What can a small protein do with a lysine that stands among oily side chains? That is the puzzle set by the C-terminal domain of Spo0A from Fournierella sp., the target here. Spo0A is the master regulator of sporulation in spore-forming bacteria, and this domain is its DNA-binding part. The binder is a minibinder of 68 residues.

Target sequence: MNIEREIFEELNRLGVPANLRGRDYIETAIELLMNVPGMGQQITRKLYPSVAKQYDTTPNRAERAIRHAVEVSWERGDPDTLRAYFGHTVRPTIKPTNSEYLCMVARRLAMRIDEGEG

Starting design: SLQARRVAAAYSLNHRMNRAMAAGDRRRARRLKRQFIRAARRVFRDSPDLPRRPRVLLEFLLSVVLDI

Predicted starting complex, target first:
Amino acid sequence: MNIEREIFEELNRLGVPANLRGRDYIETAIELLMNVPGMGQQITRKLYPSVAKQYDTTPNRAERAIRHAVEVSWERGDPDTLRAYFGHTVRPTIKPTNSEYLCMVARRLAMRIDEGEG
Amino acid sequence: SLQARRVAAAYSLNHRMNRAMAAGDRRRARRLKRQFIRAARRVFRDSPDLPRRPRVLLEFLLSVVLDI
């Protein structure tokens, strides 16, 4: 099982181009969140400083780059994949916040990996 | 390496703690929380040259765990 590969492939399906500035940042953010399942969306405030440390940037730059990646994903992602992740929310046609996006993707990937392992 | 094994052990304790919380086993979760905190602090004490990626992950996990 390779968590990094799973995240990479799902972000491709979600429509995040591999060449976006924020691509590495959002991959790292999702990996961090997969290690803290069941945490509330306010955990996102801890994510940006950690992502910033990993890539030698600032929390504000990490946040903005991730926001852009989420916008691109929402506009360009495979409709069936987006529906699978976000079609069961209260407002499924409204672009999710960074926190909603990151937490949902991390949760679903964690559940998929657990089910695959038995 | 000893460093890699200690890091993996800390990750395992964190994962087991999360499973215990999801199962509602609060006593086991608290015990594993304490074990994780000790293991993570030992890694930082004994491995000041820890590569950035595992260091950032452990720092994040420790920060989260200490808030709960």

The lysine is Lys46 of the target. Around it lie the target's Leu32, Val36, Met39, Ile43 and Leu47, an oily patch built from helices and the loop between them. Charged and polar residues ring the patch: Glu31 and Asn35 on one side, Lys53, Gln54 and Asp56 on another. The binder meets this surface mostly with its third helix, helped by its first.

Every effect on binding described here, like every structure, comes from a prediction model and not from a bench experiment. Whether any of these designs really binds is unknown.

## Trial 1: R52S

Problem: Arg52 sits on the binder's third helix. What happens if this long, charged side chain becomes a short, neutral serine?

Solution: The variant is inferior by the score, and the starting design remains the best design so far. Arg52 hydrogen-bonds to the backbone of the target's Lys53 and Gln54 and lies against Gln54. Ser52 keeps only a hydrogen bond to Gln54. The likely reason is size: serine is too small to replace all that arginine does.

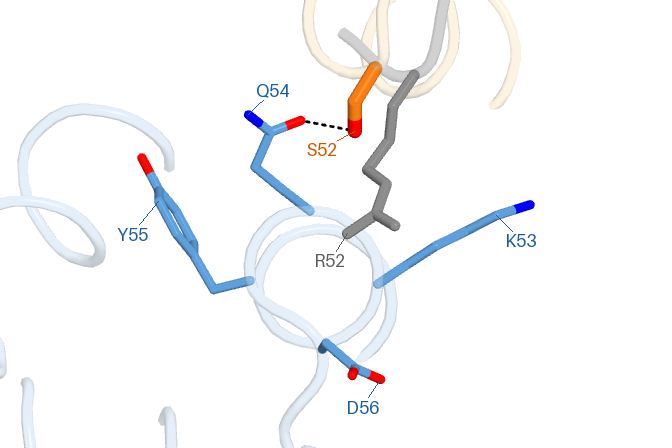
Close-up of R52S, with the old side chain in gray, the new one in orange and the target's Lys53, Gln54, Tyr55 and Asp56 in blue. Throughout, dashed lines are the polar contacts of just the one model drawn; the description keeps to bonds found in a majority of the models.

## Trial 2: N18T + R52Y

Problem: Asn18 is on the binder's first helix, Arg52 on its third. Can threonine and tyrosine take their places together?

Solution: Predicted binding is much weaker, so both mutations are dropped. In the best design so far, Asn18 hydrogen-bonds to the backbone of the target's Asn35 and touches Pro37, while Arg52 holds the backbone of Lys53 and Gln54. The model cannot place the variant reliably, so no new contacts can be read. Tyrosine lacks arginine's charge, which may matter, but the pair doesn't show which mutation does the harm.

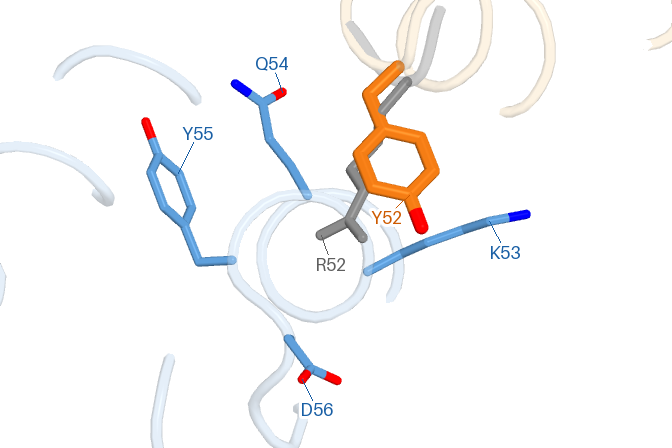
Close-up of R52Y beside the target's Lys53, Gln54, Tyr55 and Asp56.

## Trial 3: E59K

Problem: Glu59, on the third helix, carries a negative charge. What if the charge is reversed?

Solution: E59K is predicted to diminish binding severely, and Glu59 stays. Glu59 forms a salt bridge with the target's Lys53. With lysine there, the model finds no dependable arrangement of the two proteins. Since this is the only mutation, the loss belongs to it, and a plausible cause is that two positive charges now face each other where opposite charges had paired.

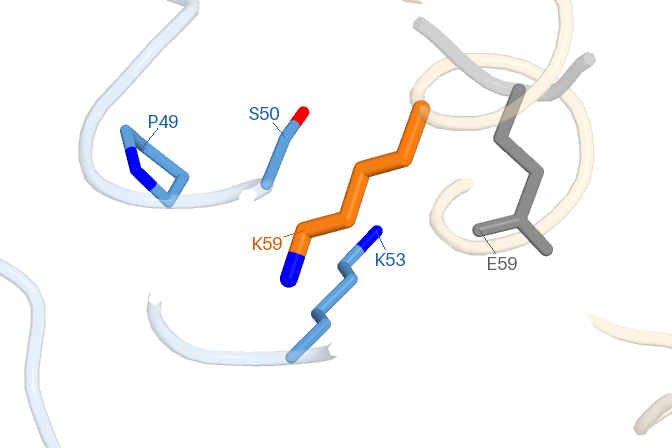
Close-up of E59K, the variant laid onto the earlier design's pose, with the target's Pro49, Ser50 and Lys53.

## Trial 4: F60N + V64A

Problem: Phe60 and Val64 lie one turn apart on the third helix. How does the design respond when one becomes polar and the other shrinks?

Solution: This is a far poorer predicted binder, and neither mutation is kept. Phe60 packs against the target's Leu32, Val36, Lys46, Leu47 and Ser50; Val64 covers Val36, Met39 and Ile43. The variant has no trustworthy pose to compare. Together the mutations remove much oily surface, which probably hurts, though their shares can't be separated.

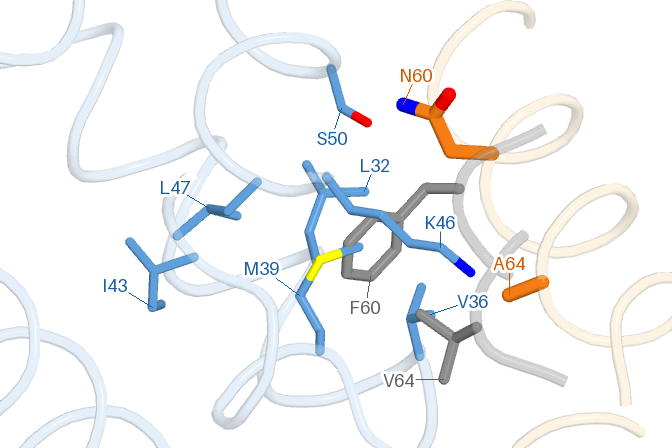
Close-up of F60N and V64A with the target's Leu32, Val36, Met39, Ile43, Lys46, Leu47 and Ser50.

## Trial 5: R52H + D67W

Problem: Histidine at position 52 keeps a ring with nitrogens; tryptophan at 67, near the end of the third helix, trades charge for bulk. Is that a fair exchange?

Solution: The model predicts a large loss, and the best design so far is unchanged. Arg52 has its hydrogen bonds to the backbone of the target's Lys53 and Gln54, and Asp67 has a salt bridge with Lys46. The new side chains cannot be placed with confidence. Trp67 cannot supply the negative charge that pairs with Lys46, a possible part of the trouble, but the two mutations remain entangled.

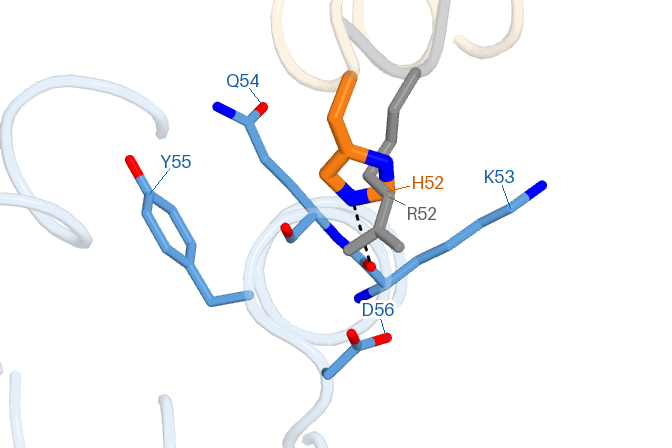
Close-up of R52H beside the target's Lys53, Gln54, Tyr55 and Asp56.

## Trial 6: F60L + V64I

Problem: Suppose both positions stay oily and only the shapes change. Is oiliness enough?

Solution: By the score the variant is far inferior, and Phe60 and Val64 stay. Phe60 reaches five target residues, from Leu32 to Ser50, and Val64 touches Val36, Met39 and Ile43. Again no reliable pose emerges for the variant. Shape may therefore count as well as oiliness: leucine lacks the flat ring of phenylalanine, and isoleucine is bulkier than valine. Which change matters more is open.

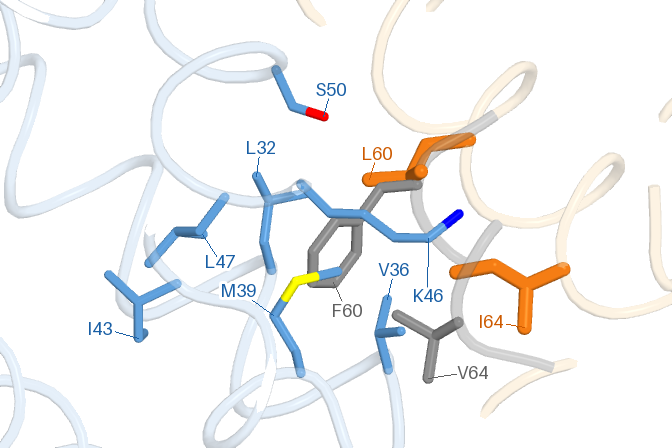
Close-up of F60L and V64I with the target's Leu32, Val36, Met39, Ile43, Lys46, Leu47 and Ser50.

## Trial 7: F60Y + S63D

Problem: Tyrosine keeps the ring of Phe60 and adds a hydroxyl. Aspartate at 63 brings a negative charge to the neighborhood of the target's Lys46. What does the pair do?

Solution: Predicted binding drops sharply, and the pair is rejected. Before, Phe60 packs into the oily patch and Ser63 hydrogen-bonds to Lys46. Afterwards the model settles on no convincing pose. The contacts don't explain this: an aspartate near a lysine could even have helped, and neither mutation is tested alone.

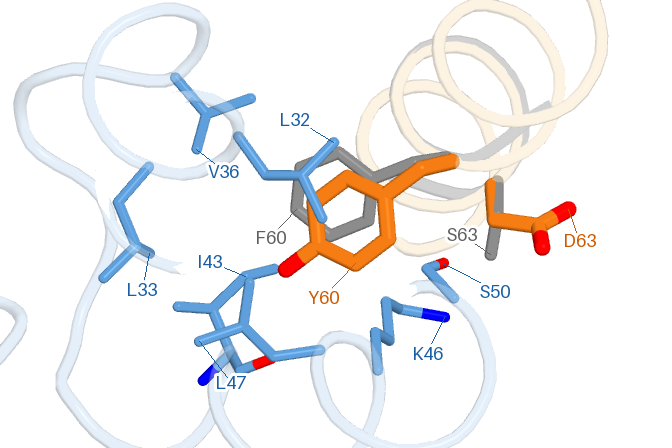
Close-up of F60Y and S63D, the variant laid onto the earlier design's pose, with the target's Leu32, Leu33, Val36, Ile43, Lys46, Leu47 and Ser50.

## Trial 8: R53K + I68Q

Problem: Here one positive residue replaces another at 53, and the oily Ile68 at the chain's end becomes a polar glutamine. Does the score notice?

Solution: It does: the variant is a better predicted binder and becomes the best design so far. Lys53 keeps the salt bridges that Arg53 made with the target's Glu4 and Glu31, but loses the packing on Glu4. Ile68 rests on Met39, whereas Gln68 only grazes it. Nothing in these contacts accounts for the gain, and the pair must share it.

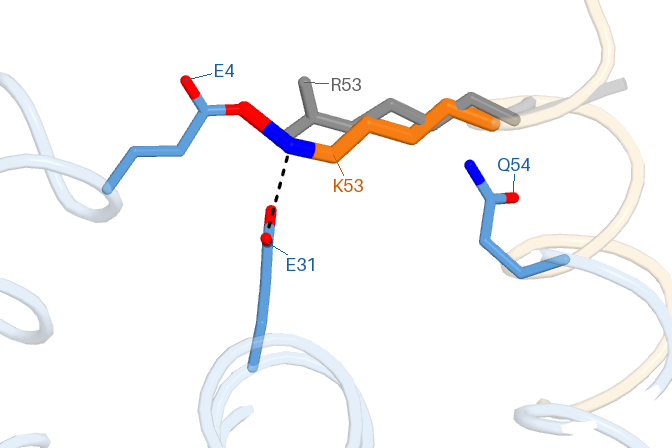
Close-up of R53K with the target's Glu4, Glu31 and Gln54.

## Trial 9: N18H + V64N

Problem: A ring arrives on the first helix while a polar side chain enters the oily stretch of the third. Where does the balance fall?

Solution: Almost level: the score is about the same, and the best design so far stands. His18 gives up Asn18's hydrogen bond to the backbone of the target's Asn35, but touches Val36 as well as Pro37. Asn64 keeps Val36 and Ile43 and loses Met39. A small benefit may be offsetting a small cost, though the pair can't prove it.

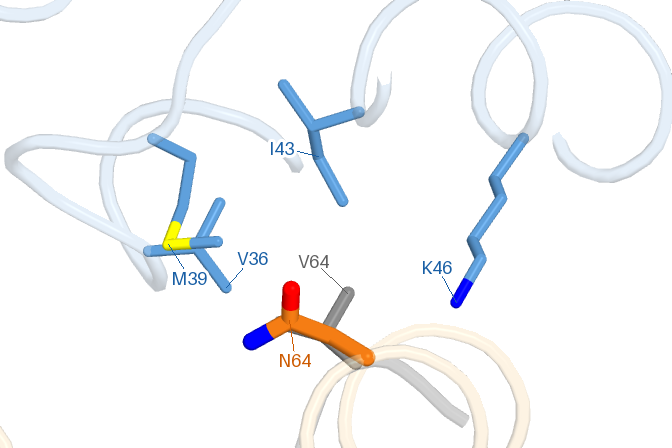
Close-up of V64N with the target's Val36, Met39, Ile43 and Lys46.

## Trial 10: N18Y

Problem: Now position 18 changes alone, from asparagine to tyrosine. Is a hydrogen bond worth more than a large ring here?

Solution: The ring is favored: N18Y is predicted to boost binding and is carried forward. Asn18's hydrogen bond to the backbone of the target's Asn35 goes, along with its narrow contact on Pro37. Tyr18 packs on Val36, Pro37 and Met39. The gain belongs to this mutation, probably because a big aromatic side chain covers more of the oily loop.

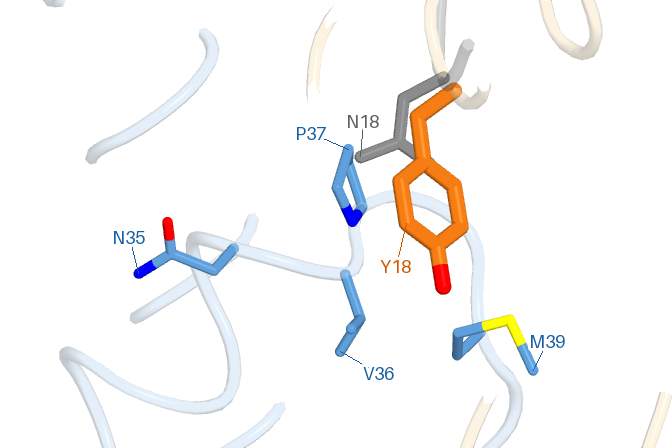
Close-up of N18Y with the target's Asn35, Val36, Pro37 and Met39.

## Trial 11: R52K + V64L

Problem: Both mutations look conservative, one positive charge for another and one oily side chain for another. Are they harmless?

Solution: Far from it; the model gives a large predicted loss, and both are discarded. In the current best, Arg52 also has a salt bridge with the target's Asp56. Lys52 keeps that and its packing on Gln54, but loses the hydrogen bond to Gln54's backbone. Leu64 swaps Met39 for Lys46. Elsewhere, Asn14 loses its hydrogen bond to Asn35's backbone and Ser63 its bond to Lys46. These losses fit the result, without assigning blame.

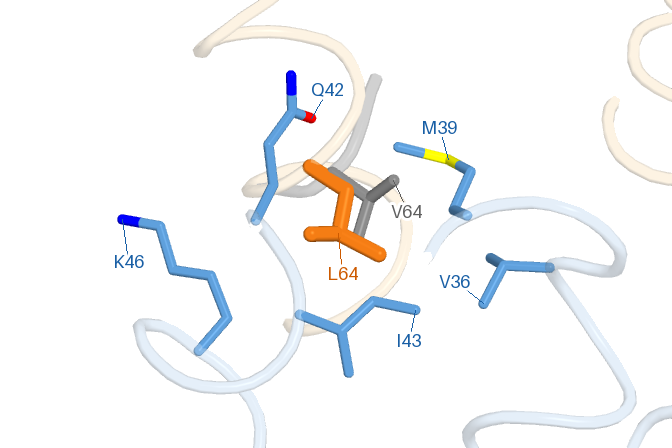
Close-up of V64L with the target's Val36, Met39, Gln42, Ile43 and Lys46.

## Trial 12: R52P + L61E

Problem: Proline goes into the middle of the third helix, and a charged glutamate replaces the oily Leu61. What survives?

Solution: Not enough: this is a much poorer predicted binder, and the best design so far stays. Pro52 holds no steady contact with the target, so Arg52's links to Gln54 and Asp56 vanish. Glu61 scarcely meets Asn35 and Val36, where Leu61 had packed on Asn35. Lys53 gains packing on Gln54, but Phe60 loses Ser50. Proline generally disrupts helices, a likely contributor, though L61E could share the fault.

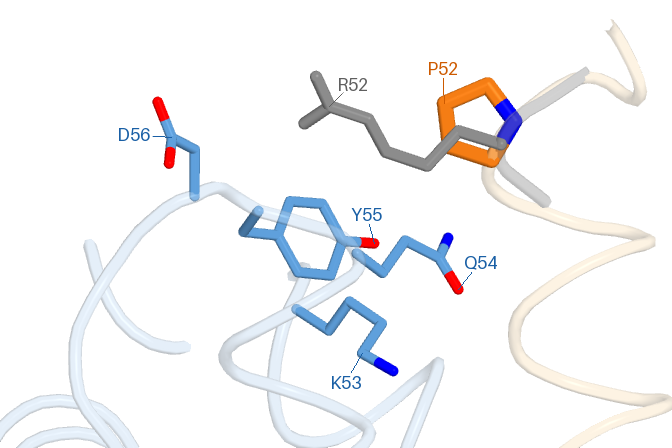
Close-up of R52P with the target's Lys53, Gln54, Tyr55 and Asp56.

## Trial 13: K53Y + V64E

Problem: An aromatic ring replaces the charge of Lys53, and a negative charge replaces the oily Val64. Do they work together?

Solution: Predicted binding is far weaker, and neither is adopted. Lys53 has salt bridges to the target's Glu4 and Glu31, and Val64 packs on Val36, Met39 and Ile43. The variant's pose is too uncertain to read. A charge placed against an oily patch is a reasonable suspect, but the test leaves tyrosine at 53 unjudged.

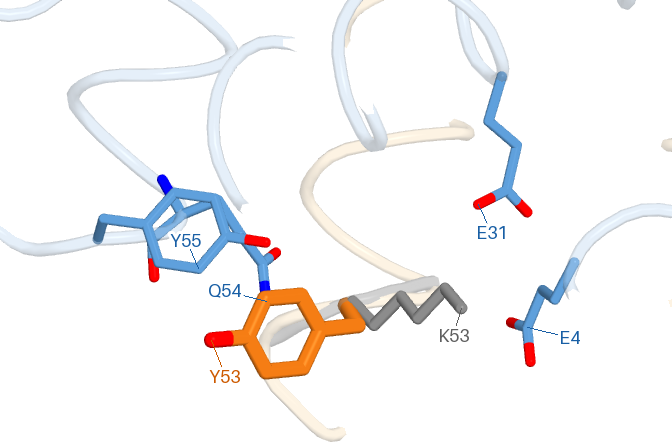
Close-up of K53Y, the variant laid onto the earlier design's pose, with the target's Glu4, Glu31, Gln54 and Tyr55.

## Trial 14: K53W + S63W

Problem: Two tryptophans enter the third helix, one in place of a charge and one in place of a small polar side chain. Is so much bulk tolerated?

Solution: It is more than tolerated: the variant is superior by the score and becomes the best design so far. Lys53's salt bridges to the target's Glu4 and Glu31 disappear, but Trp53 packs on Thr28, Glu31, Leu32 and Gln54. Ser63's hydrogen bond to Lys46 gives way to Trp63 packing on Lys46 and Pro49. Broad aromatic surface seems to repay the lost polar links, with the credit shared.

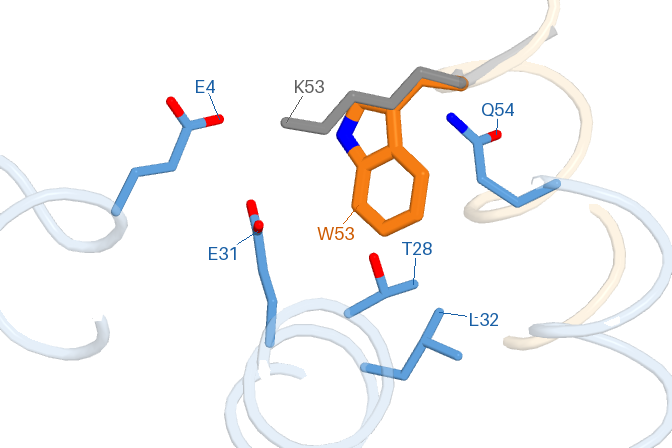
Close-up of K53W with the target's Glu4, Thr28, Glu31, Leu32 and Gln54.

## Trial 15: L57H

Problem: Leu57 faces the target from the third helix. Could histidine, which can both pack and hydrogen-bond, serve instead?

Solution: The model says no, with a large predicted loss, and Leu57 remains. Leu57 packs on the target's Asn35. His57 packs on Leu32 and hydrogen-bonds to Asn35, which looks like a fair trade, yet Asn14 loses its hydrogen bond to Asn35's backbone. That loss may contribute, but the contacts hardly explain so large a fall.

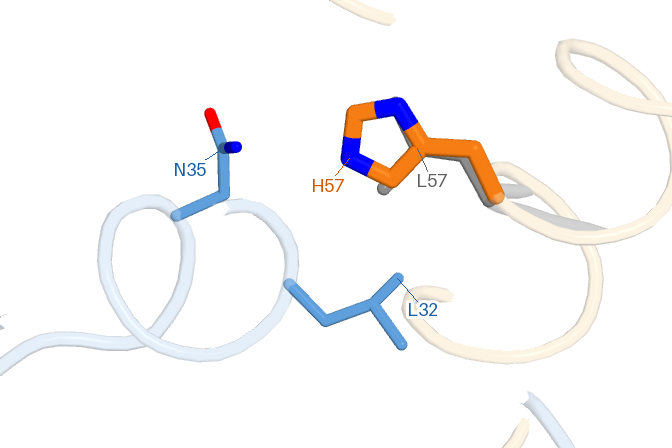
Close-up of L57H with the target's Leu32 and Asn35.

## Trial 16: L57K + V64L

Problem: Position 57 now receives a long, charged lysine, and leucine is put at 64. Does this combination fare differently?

Solution: It is also predicted to diminish binding greatly, and the best design so far is kept. Lys57 leaves the target's Asn35 for Leu32, and Leu64 exchanges Met39 for Lys46. Asn14 loses its hydrogen bond to Asn35's backbone, and Asp67 its salt bridge with Arg45. Fewer polar links may explain part of the loss, but the two mutations can't be told apart.

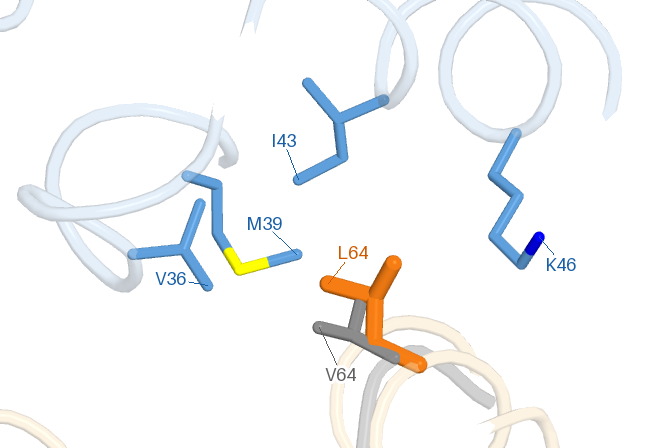
Close-up of V64L with the target's Val36, Met39, Ile43 and Lys46.

## What this target wants from a binder

The overall best is the design from trial 14. It differs from the start by N18Y, R53W, S63W and I68Q, and is far superior by the score.

Final design: SLQARRVAAAYSLNHRMYRAMAAGDRRRARRLKRQFIRAARRVFRDSPDLPRWPRVLLEFLLWVVLDQ

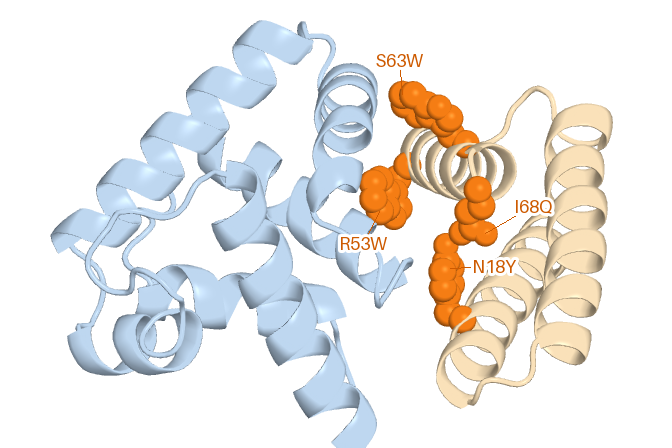
The whole final complex, with the target in pale blue, the binder in pale orange and the side chains that differ from the start as orange spheres.

The predictions favor a third helix that presents an oily face with charges at its edges. Phe60 sits at the center of the patch, and every replacement tried there fails, though always with a partner mutation. Leu57 is best left alone: histidine by itself costs a great deal. Val64 is less clear, since alanine, isoleucine, leucine and glutamate all appear in failing pairs, while asparagine appears in a neutral one.

Large aromatic side chains are favored at three places. Tyrosine at 18, tested alone, suits the loop of Val36, Pro37 and Met39. Tryptophans at 53 and 63 succeed as a pair, over Leu32 and Gln54 and over Lys46 and Pro49.

At the edges, charge should match charge. Glu59 should stay negative opposite the target's Lys53, as its reversal alone shows. Asp67 pairs with Arg45 and Lys46, and its one replacement fails in company. Arg52 should stay arginine: serine alone is worse, and tyrosine, histidine, lysine and proline all sit in failing pairs. Asn14, never mutated, is worth protecting, because its hydrogen bond to Asn35's backbone disappears in several poor variants.

The things to avoid, then, are reversed charge at 59, proline at 52 and, more tentatively, polar or charged side chains facing the oily patch.